The target, a NimA-like FMN-containing flavoprotein from Curtobacterium: MSPDELDGAESPVLRLTPDQCWTHLHRSRLGRIAMIRDGEVEILPVNYVSVDRSIHFATSSSVILAAVEAGVDVAFEVDEHDGWTAWSVIAHGLPERTDEEPPAGYEIRSLLPTPKLAHVRIVPTSITGRLFDQQPFEPATGTGS

The starting minibinder, 66 residues long: DRRRRRRRDAAREQYAELVALIDSGSNPEGYRRLLIRALELTILDAPDDPELEAYFRSQLEKAKAA

The two are predicted to dock like this:
Amino acid sequence: MSPDELDGAESPVLRLTPDQCWTHLHRSRLGRIAMIRDGEVEILPVNYVSVDRSIHFATSSSVILAAVEAGVDVAFEVDEHDGWTAWSVIAHGLPERTDEEPPAGYEIRSLLPTPKLAHVRIVPTSITGRLFDQQPFEPATGTGS
Amino acid sequence: DRRRRRRRDAAREQYAELVALIDSGSNPEGYRRLLIRALELTILDAPDDPELEAYFRSQLEKAKAA
């Protein structure tokens, strides 16, 4: 296949720095946690908050809590549209149960004194992200030359 | 300190890479949009380095005006 047959095929993609990844995670609240369990991939949505370089959420999921108990490495993924661009961030780390107070900005939706949710924290060992040029939904503006 | 230096180096590398992609890429408008977003993120993430922030704010205004 000649180079002329591949004209204009690639969309712009930028690799985010780790700081930029954390900036994106701090601005979002819904992610996905993935792990391998019994030879199968599990993926579950979680409402989370990110503070500093940590990911925090509360869960009653037996799948997630089993991964915590087993010391299984997980992937945590978030993506969103941001105007004309889209981004995705993937972090890897061990989920850990914590019984300490949640960080500032973290809210449990229950008014009961002892909700049955377990608090989980991930301090990732790696974080990567990408920023994509999203195709506009509006007509392209031509440049008169 | 070491964290500030690493952040500064990464931001400068990312900026230089984007400018090169704009200059030689097949989609300079797409990479210019990515440059604008990357500069906005860099400014947001580096408030403790005023000299670097001022430089990237100037580059951001140039990128938006193009």
């Amino acid at each position: 296949m000649s180079p002329d047959e591949l004209d204009g095929a690639e969309s712009p993609v930028l690799r985010l720095t780790p700081d930029q990844c954390w900036t994106h995670l701090h601005r979002s609240r819904l992610g996905r946690i993935a792990m391998i369990r019994d030879g199968e991939v599990e993926i579950l949505p979680v409402n989370y908050v990110s503070v500093d370089r940590s990911i925090h959420f509360a869960t009653s999921s037996s799948v997630i809590l089993a991964a915590v108990e087993a010391g299984v490495d997980v992937a945590f993924e978030v993506d969103e549209h941001d105007g004309w661009t889209a981004w995705s961030v993937i972090a890897h780390g061990l989920p850990e149960r914590t019984d300490e107070e949640p960080p500032a900005g973290y809210e449990i939706r229950s008014l009961l004194p002892t909700p049955k949710l377990a608090h989980v924290r991930i301090v990732p060992t790696s974080i990567t992200g990408r920023l994509f040029d999203q195709q506009p939904f509006e007509p392209a503006t031509g440049t008169g030359s | 300190d070491r964290r500030r230096r690493r952040r500064r180096d990464a931001a400068r590398e990312q900026y230089a890479e984007l400018v090169a992609l704009i200059d030689s890429g097949s989609n300079p408008e797409g990479y210019r949009r990515l440059l604008i977003r990357a500069l906005e993120l860099t400014i947001l993430d580096a408030p403790d380095d005023p000299e670097l922030e001022a430089y990237f704010r100037s580059q951001l205004e140039k990128a938006k005006a193009a």

The site on the target combined a helix face (D19, Q20, T23, H24, R27) with strands and loops bearing nonpolar residues (P12, V13, L14, L131, F132) and polar ones (D82, T85, D133). The binder met it with two helices, the first supplying R7, Q14 and L18, the second a row of residues from Y31 to D45. All structures and effects on binding described here were computed, not measured. Each mutant was made from, and compared with, the best design so far, called the baseline.

Were the binder to take on D45T, the predicted result would be better binding. In the second helix, D45 had rested against target D19 and hydrogen-bonded to target T23. Threonine gave up that bond and touched target D19 and Q20. Removing a negative charge from beside another probably outweighed the lost bond, and D45T entered the baseline.

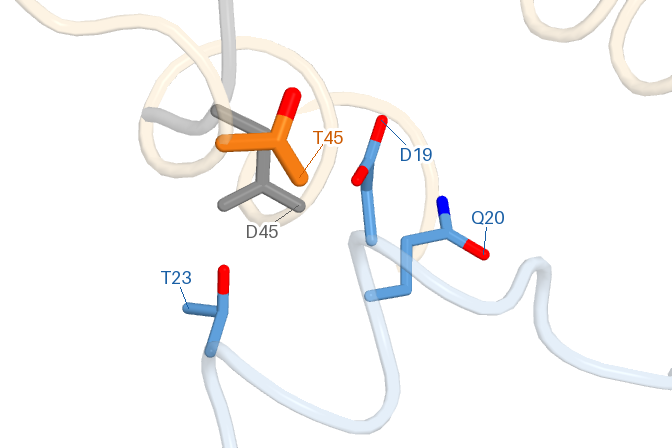
Binder D45T with target D19, Q20 and T23, the old side chain in gray, the new in orange and target residues in blue. Only one of the repeated predictions is pictured each time, with dashes for its possible hydrogen bonds; the text counts only contacts that most of the models share.

The A10E+S26A mutant was predicted to compromise affinity. Binder position 10, in the first helix, still touched target T17, while loop position 26 lost a faint contact with target E10. Elsewhere, binder R37 lost hydrogen bonds to target T85 and the D82 backbone, which may explain the setback. Neither replacement was kept.

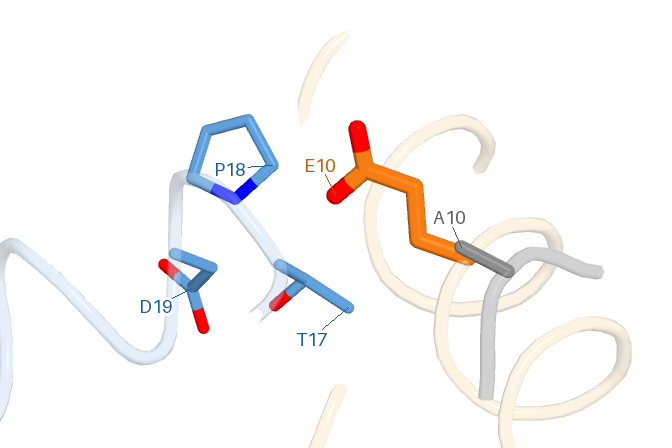
Binder A10E with target T17, P18 and D19.

With L34I+A38G, modelled binding came out far weaker than the baseline, and no reliable complex emerged. In the second helix, L34 had nestled among target P12, V13, L131, F132 and D133, and the A38 backbone had hydrogen-bonded to target Q20. Isoleucine branches closer to the backbone than leucine, and glycine tends to loosen helices, so either could have spoiled the fit.

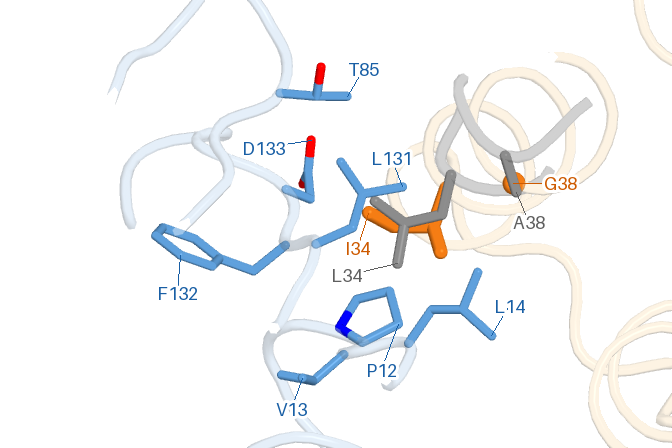
Binder L34I+A38G with target P12, V13, L14, L131, F132 and D133.

L34I+R37V: a far worse binder by prediction, with no dependable placement on the target. Binder R37, a turn beyond L34, had formed a salt bridge with target D82, hydrogen-bonded to T85 and lain against W84 and L131. Valine lacks both the reach and the charge for this, although L34I may have shared the blame.

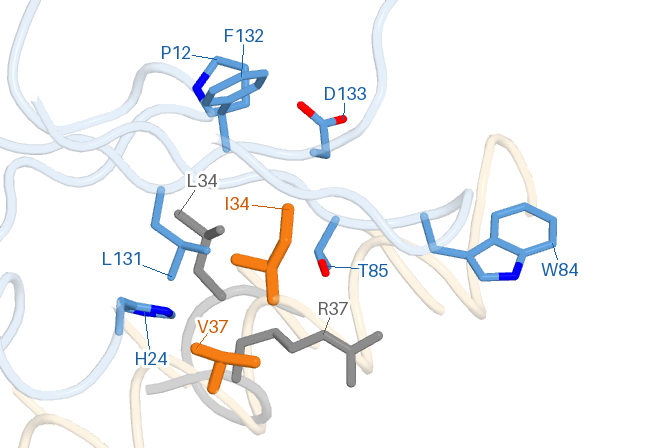
Binder L34I+R37V with target P12, W84, T85, L131 and D133.

Binding-wise, the T42Y mutant was predicted to be severely impaired. Binder T42, in the second helix, had hydrogen-bonded to target Q20, whereas the mutant could not be positioned with confidence. Tyrosine also has a hydroxyl, but carries it beyond a ring that was probably too large here.

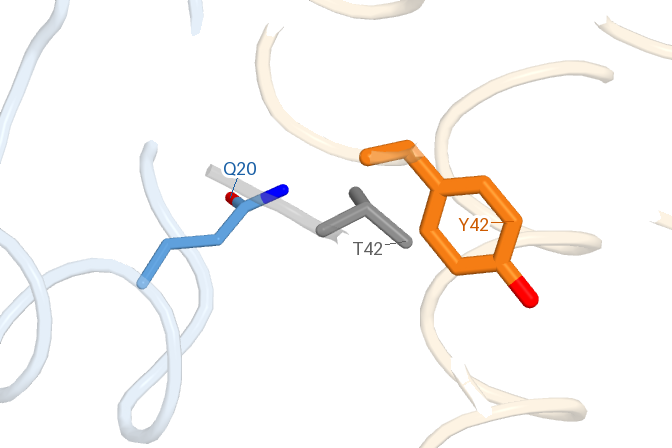
Binder T42Y with target Q20.

Q14M+Y31F on the binder: computed binding fell far below the baseline, leaving no credible complex. Binder Q14 had touched target L14 and hydrogen-bonded to Q20 and the R15 backbone, while binder Y31 had leaned on target P12. Phenylalanine keeps the ring but methionine loses the amide, making Q14M the likelier, though unproven, cause.

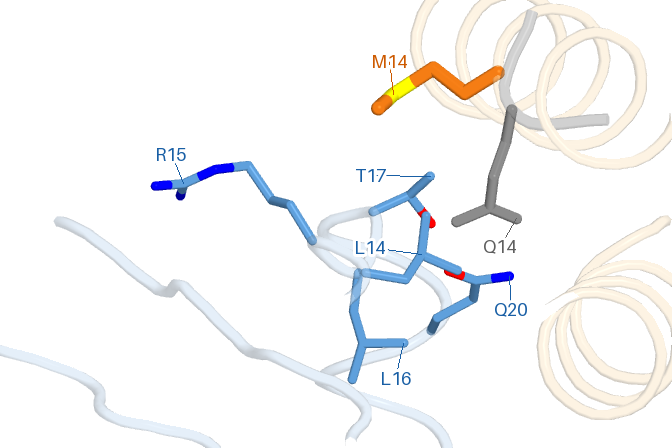
Binder Q14M, overlaid on the baseline pose, with target L14, R15 and Q20.

Had the binder taken on R32H, the expected result would have been a large loss of binding. Binder R32, in the second helix, had no lasting contact with the target, yet the mutant's placement became uncertain. The contacts did not explain this.

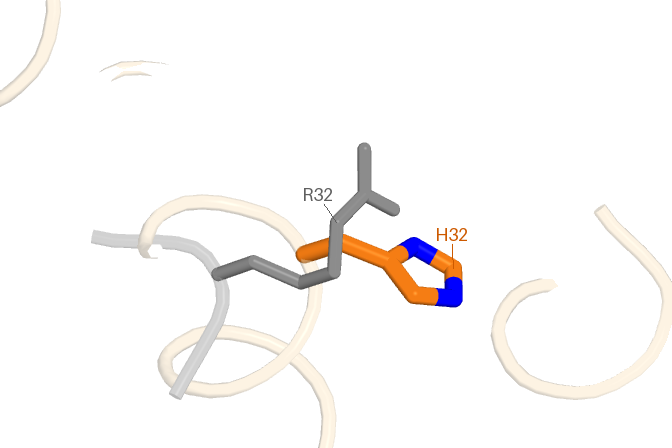
Binder R32H, overlaid on the baseline pose, with no target residue close enough to draw.

The R37Q+L41S mutant sharply reduced predicted affinity and gave no trustworthy complex. Glutamine could not preserve the salt bridge from binder R37 to target D82. Serine offered little of the nonpolar surface that binder L41, one turn along, had pressed against target Q20 and H24. Either loss might have sufficed.

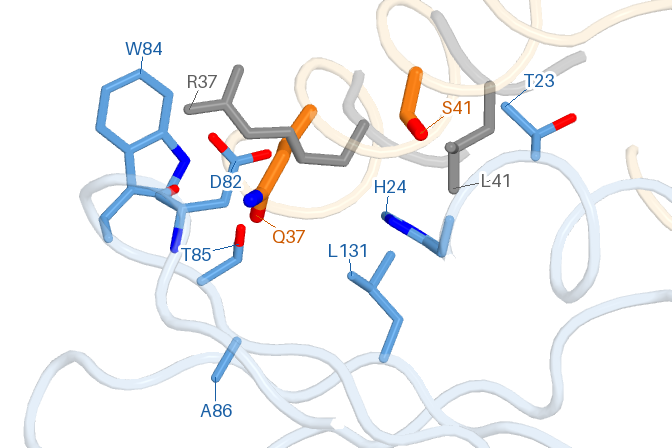
Binder R37Q+L41S, overlaid on the baseline pose, with target H24, D82, T85 and L131.

With Q14D+R37F, computed binding was far weaker than the baseline, and the bound arrangement was uncertain. Aspartate is shorter than glutamine and cannot donate hydrogen bonds, a likely handicap near target R15 and Q20. Phenylalanine offered target D82 and T85 no polar partner. The two effects could not be separated.

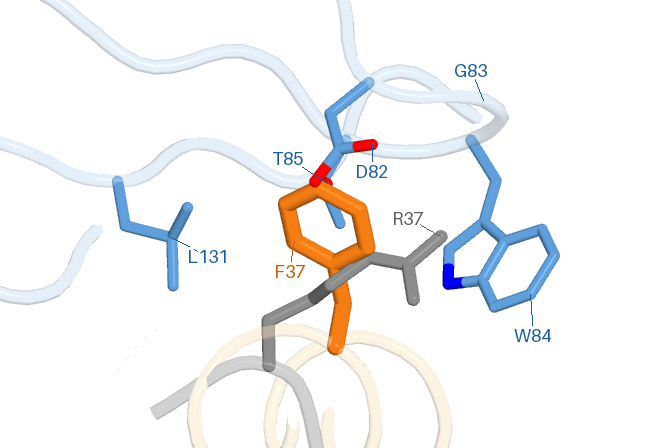
Binder R37F, overlaid on the baseline pose, with target D82, W84, T85 and L131.

Y31W+T45D: a worse binder, as modelled. Tryptophan extended the contact at binder position 31 from target P12 to V13 as well. Aspartate regained the hydrogen bond to target T23 but lost threonine's contacts with D19 and Q20, and binder R37 and A38 each lost a hydrogen bond. Because T45D undid the earlier gain, the restored charge was the natural suspect.

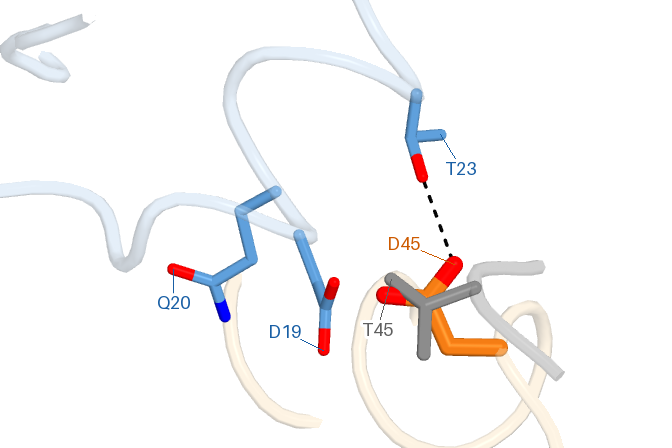
Binder T45D with target D19, Q20 and T23.

In predicted binding, the N27Y mutant was badly impaired. Binder N27, in the loop between the helices, had sat against target P12, and with tyrosine no convincing complex formed. The ring may have crowded this corner or altered the loop's shape.

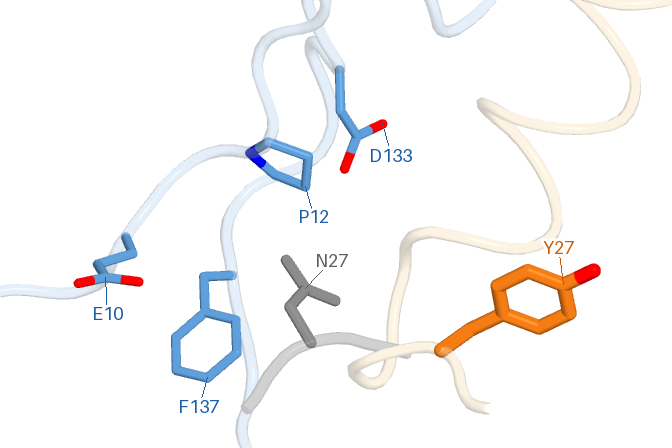
Binder N27Y, overlaid on the baseline pose, with target E10, P12, D133 and F137.

S26R+Y31W on the binder: predicted binding rose above the baseline. Binder W31 again covered target P12 and V13, while position 26 traded a glancing contact with target E10 for one with L6. The broader ring plausibly suited this nonpolar patch, but neither replacement was tested alone. Both were carried forward.

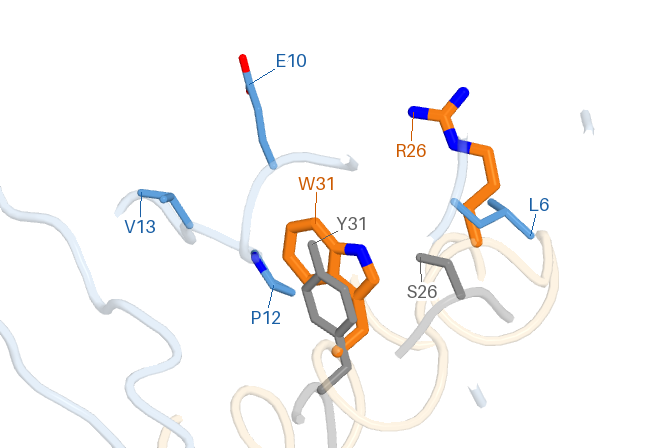
Binder S26R+Y31W with target L6, E10, P12 and V13.

Were the binder to adopt R7F+A38I, the modelled result would be a steep loss of binding, with no reliable placement. R7F removed a salt bridge from the first helix to target D19. Binder A38 had only grazed target L14, Q20 and L131, in a space perhaps too tight for isoleucine.

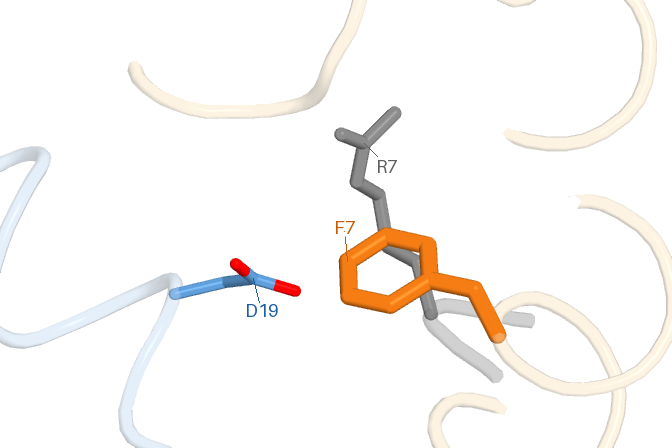
Binder R7F, overlaid on the baseline pose, with target D19.

The E29D replacement greatly compromised computed affinity and left the complex in doubt. Binder E29, early in the second helix, had made no persistent target contact, so the interface offered no explanation.

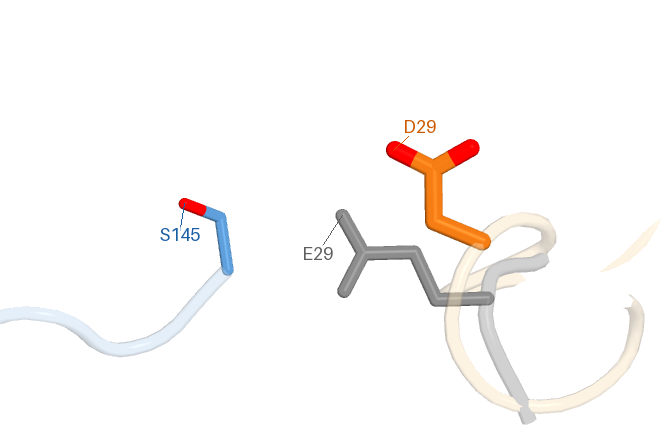
Binder E29D, overlaid on the baseline pose, with target S145.

With R7F+P47R, predicted binding came out stronger than the baseline. Binder F7 lay against target D19 and Q20 in place of the salt bridge, while loop position 47 made no steady contact before or after. Binder L41 gained target L16 and binder T45 hydrogen-bonded to target T23, though contacts with target W84 were lost. Closer seating on the target helix may have helped. Both replacements joined the baseline, and the result pointed to A38I as the trouble in R7F+A38I.

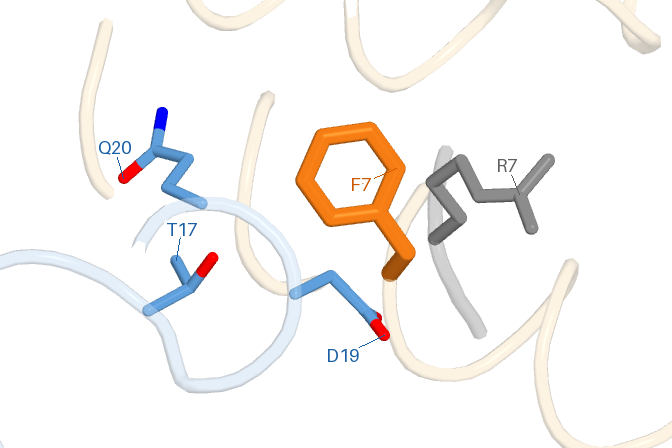
Binder R7F with target T17, D19 and Q20.

A16R+A38I: a much worse binder in the prediction. Position 16, in the binder's first helix, stayed clear of the target, and I38 lost alanine's light contacts. The binder shifted, breaking its R37 hydrogen bond to target T85 and its L41 contact with target H24, as though isoleucine could not fit in place.

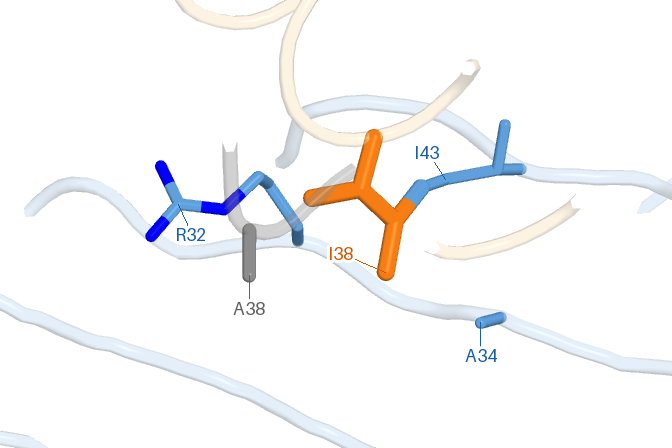
Binder A38I, with the old binder overlaid on the mutant's pose, beside target R32, A34 and I43.

As for binding, the E13A+A38I mutant was computed to be heavily impaired, with no well-defined complex. Binder E13, in the first helix, had no stable target contact to lose, so suspicion again fell on bulk at position 38.

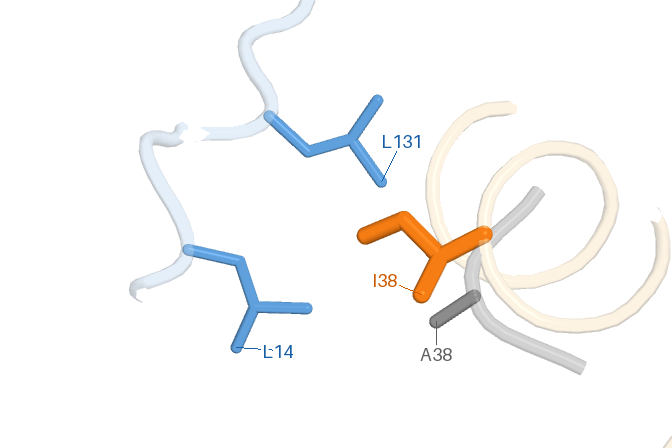
Binder A38I from E13A+A38I, overlaid on the baseline pose, with target L14 and L131.

L18A+A38I on the binder: expected binding dropped far below the baseline, and placement was again unreliable. Binder L18 and A38 had both touched target L14, but shrinking one did not make up for enlarging the other. A38I had now fared poorly with four different partners.

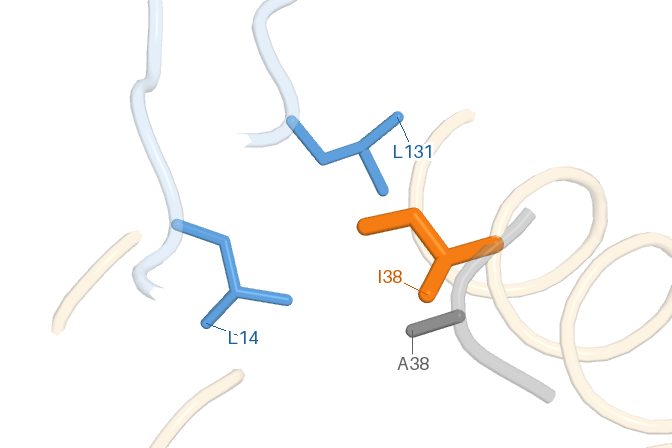
Binder A38I from L18A+A38I, overlaid on the baseline pose, with target L14 and L131.

Had the binder taken on R2E+R12K, predicted binding would have stayed about the same. Neither first-helix position engaged the target steadily before or after, which probably explained why even a charge reversal mattered little. The baseline was retained.

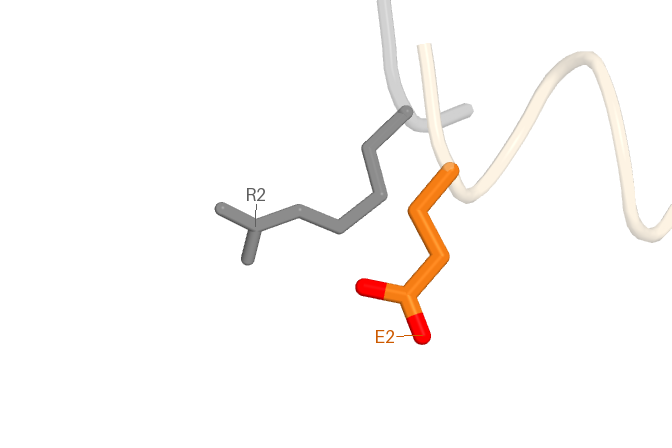
Binder R2E, with no target residue close enough to draw.

The best design, R7F+S26R+Y31W+D45T+P47R, was predicted to bind far better than the start, through a confidently modelled interface: DRRRRRFRDAAREQYAELVALIDSGRNPEGWRRLLIRALELTILTARDDPELEAYFRSQLEKAKAA

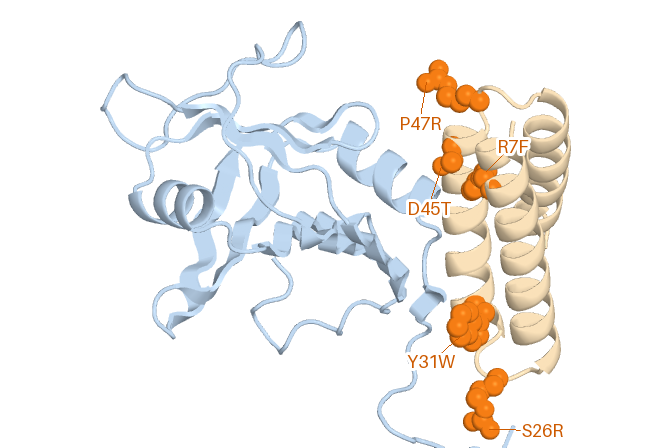
The final complex, with the target pale blue, the binder pale orange and side chains that differ from the start as orange spheres.

Against this target, the predictions favored a binder with nonpolar contacts flanked by well-placed polar groups. Its L34 filled the patch around target P12 and L131, its L18 met target L14, and its L41 lay on the target helix. The polar anchors were binder R37, reaching target D82 and T85, binder R33, paired with target D133, and the binder's Q14 amide and small T42, both bonded to target Q20. Much of this rested on contacts and paired replacements, so individual requirements remained inferences.

The predictions also favored neutral threonine over aspartate at binder position 45, beside target D19, and aromatic rings at 7 and 31 when accompanied by P47R and S26R, respectively. They favored keeping alanine at 38, and disfavored tyrosine at 27 or 42 and every pair that replaced Q14, L34, R37 or L41. Even E29D and R32H were strongly disfavored, so a lack of target contacts did not make a binder position safe to change.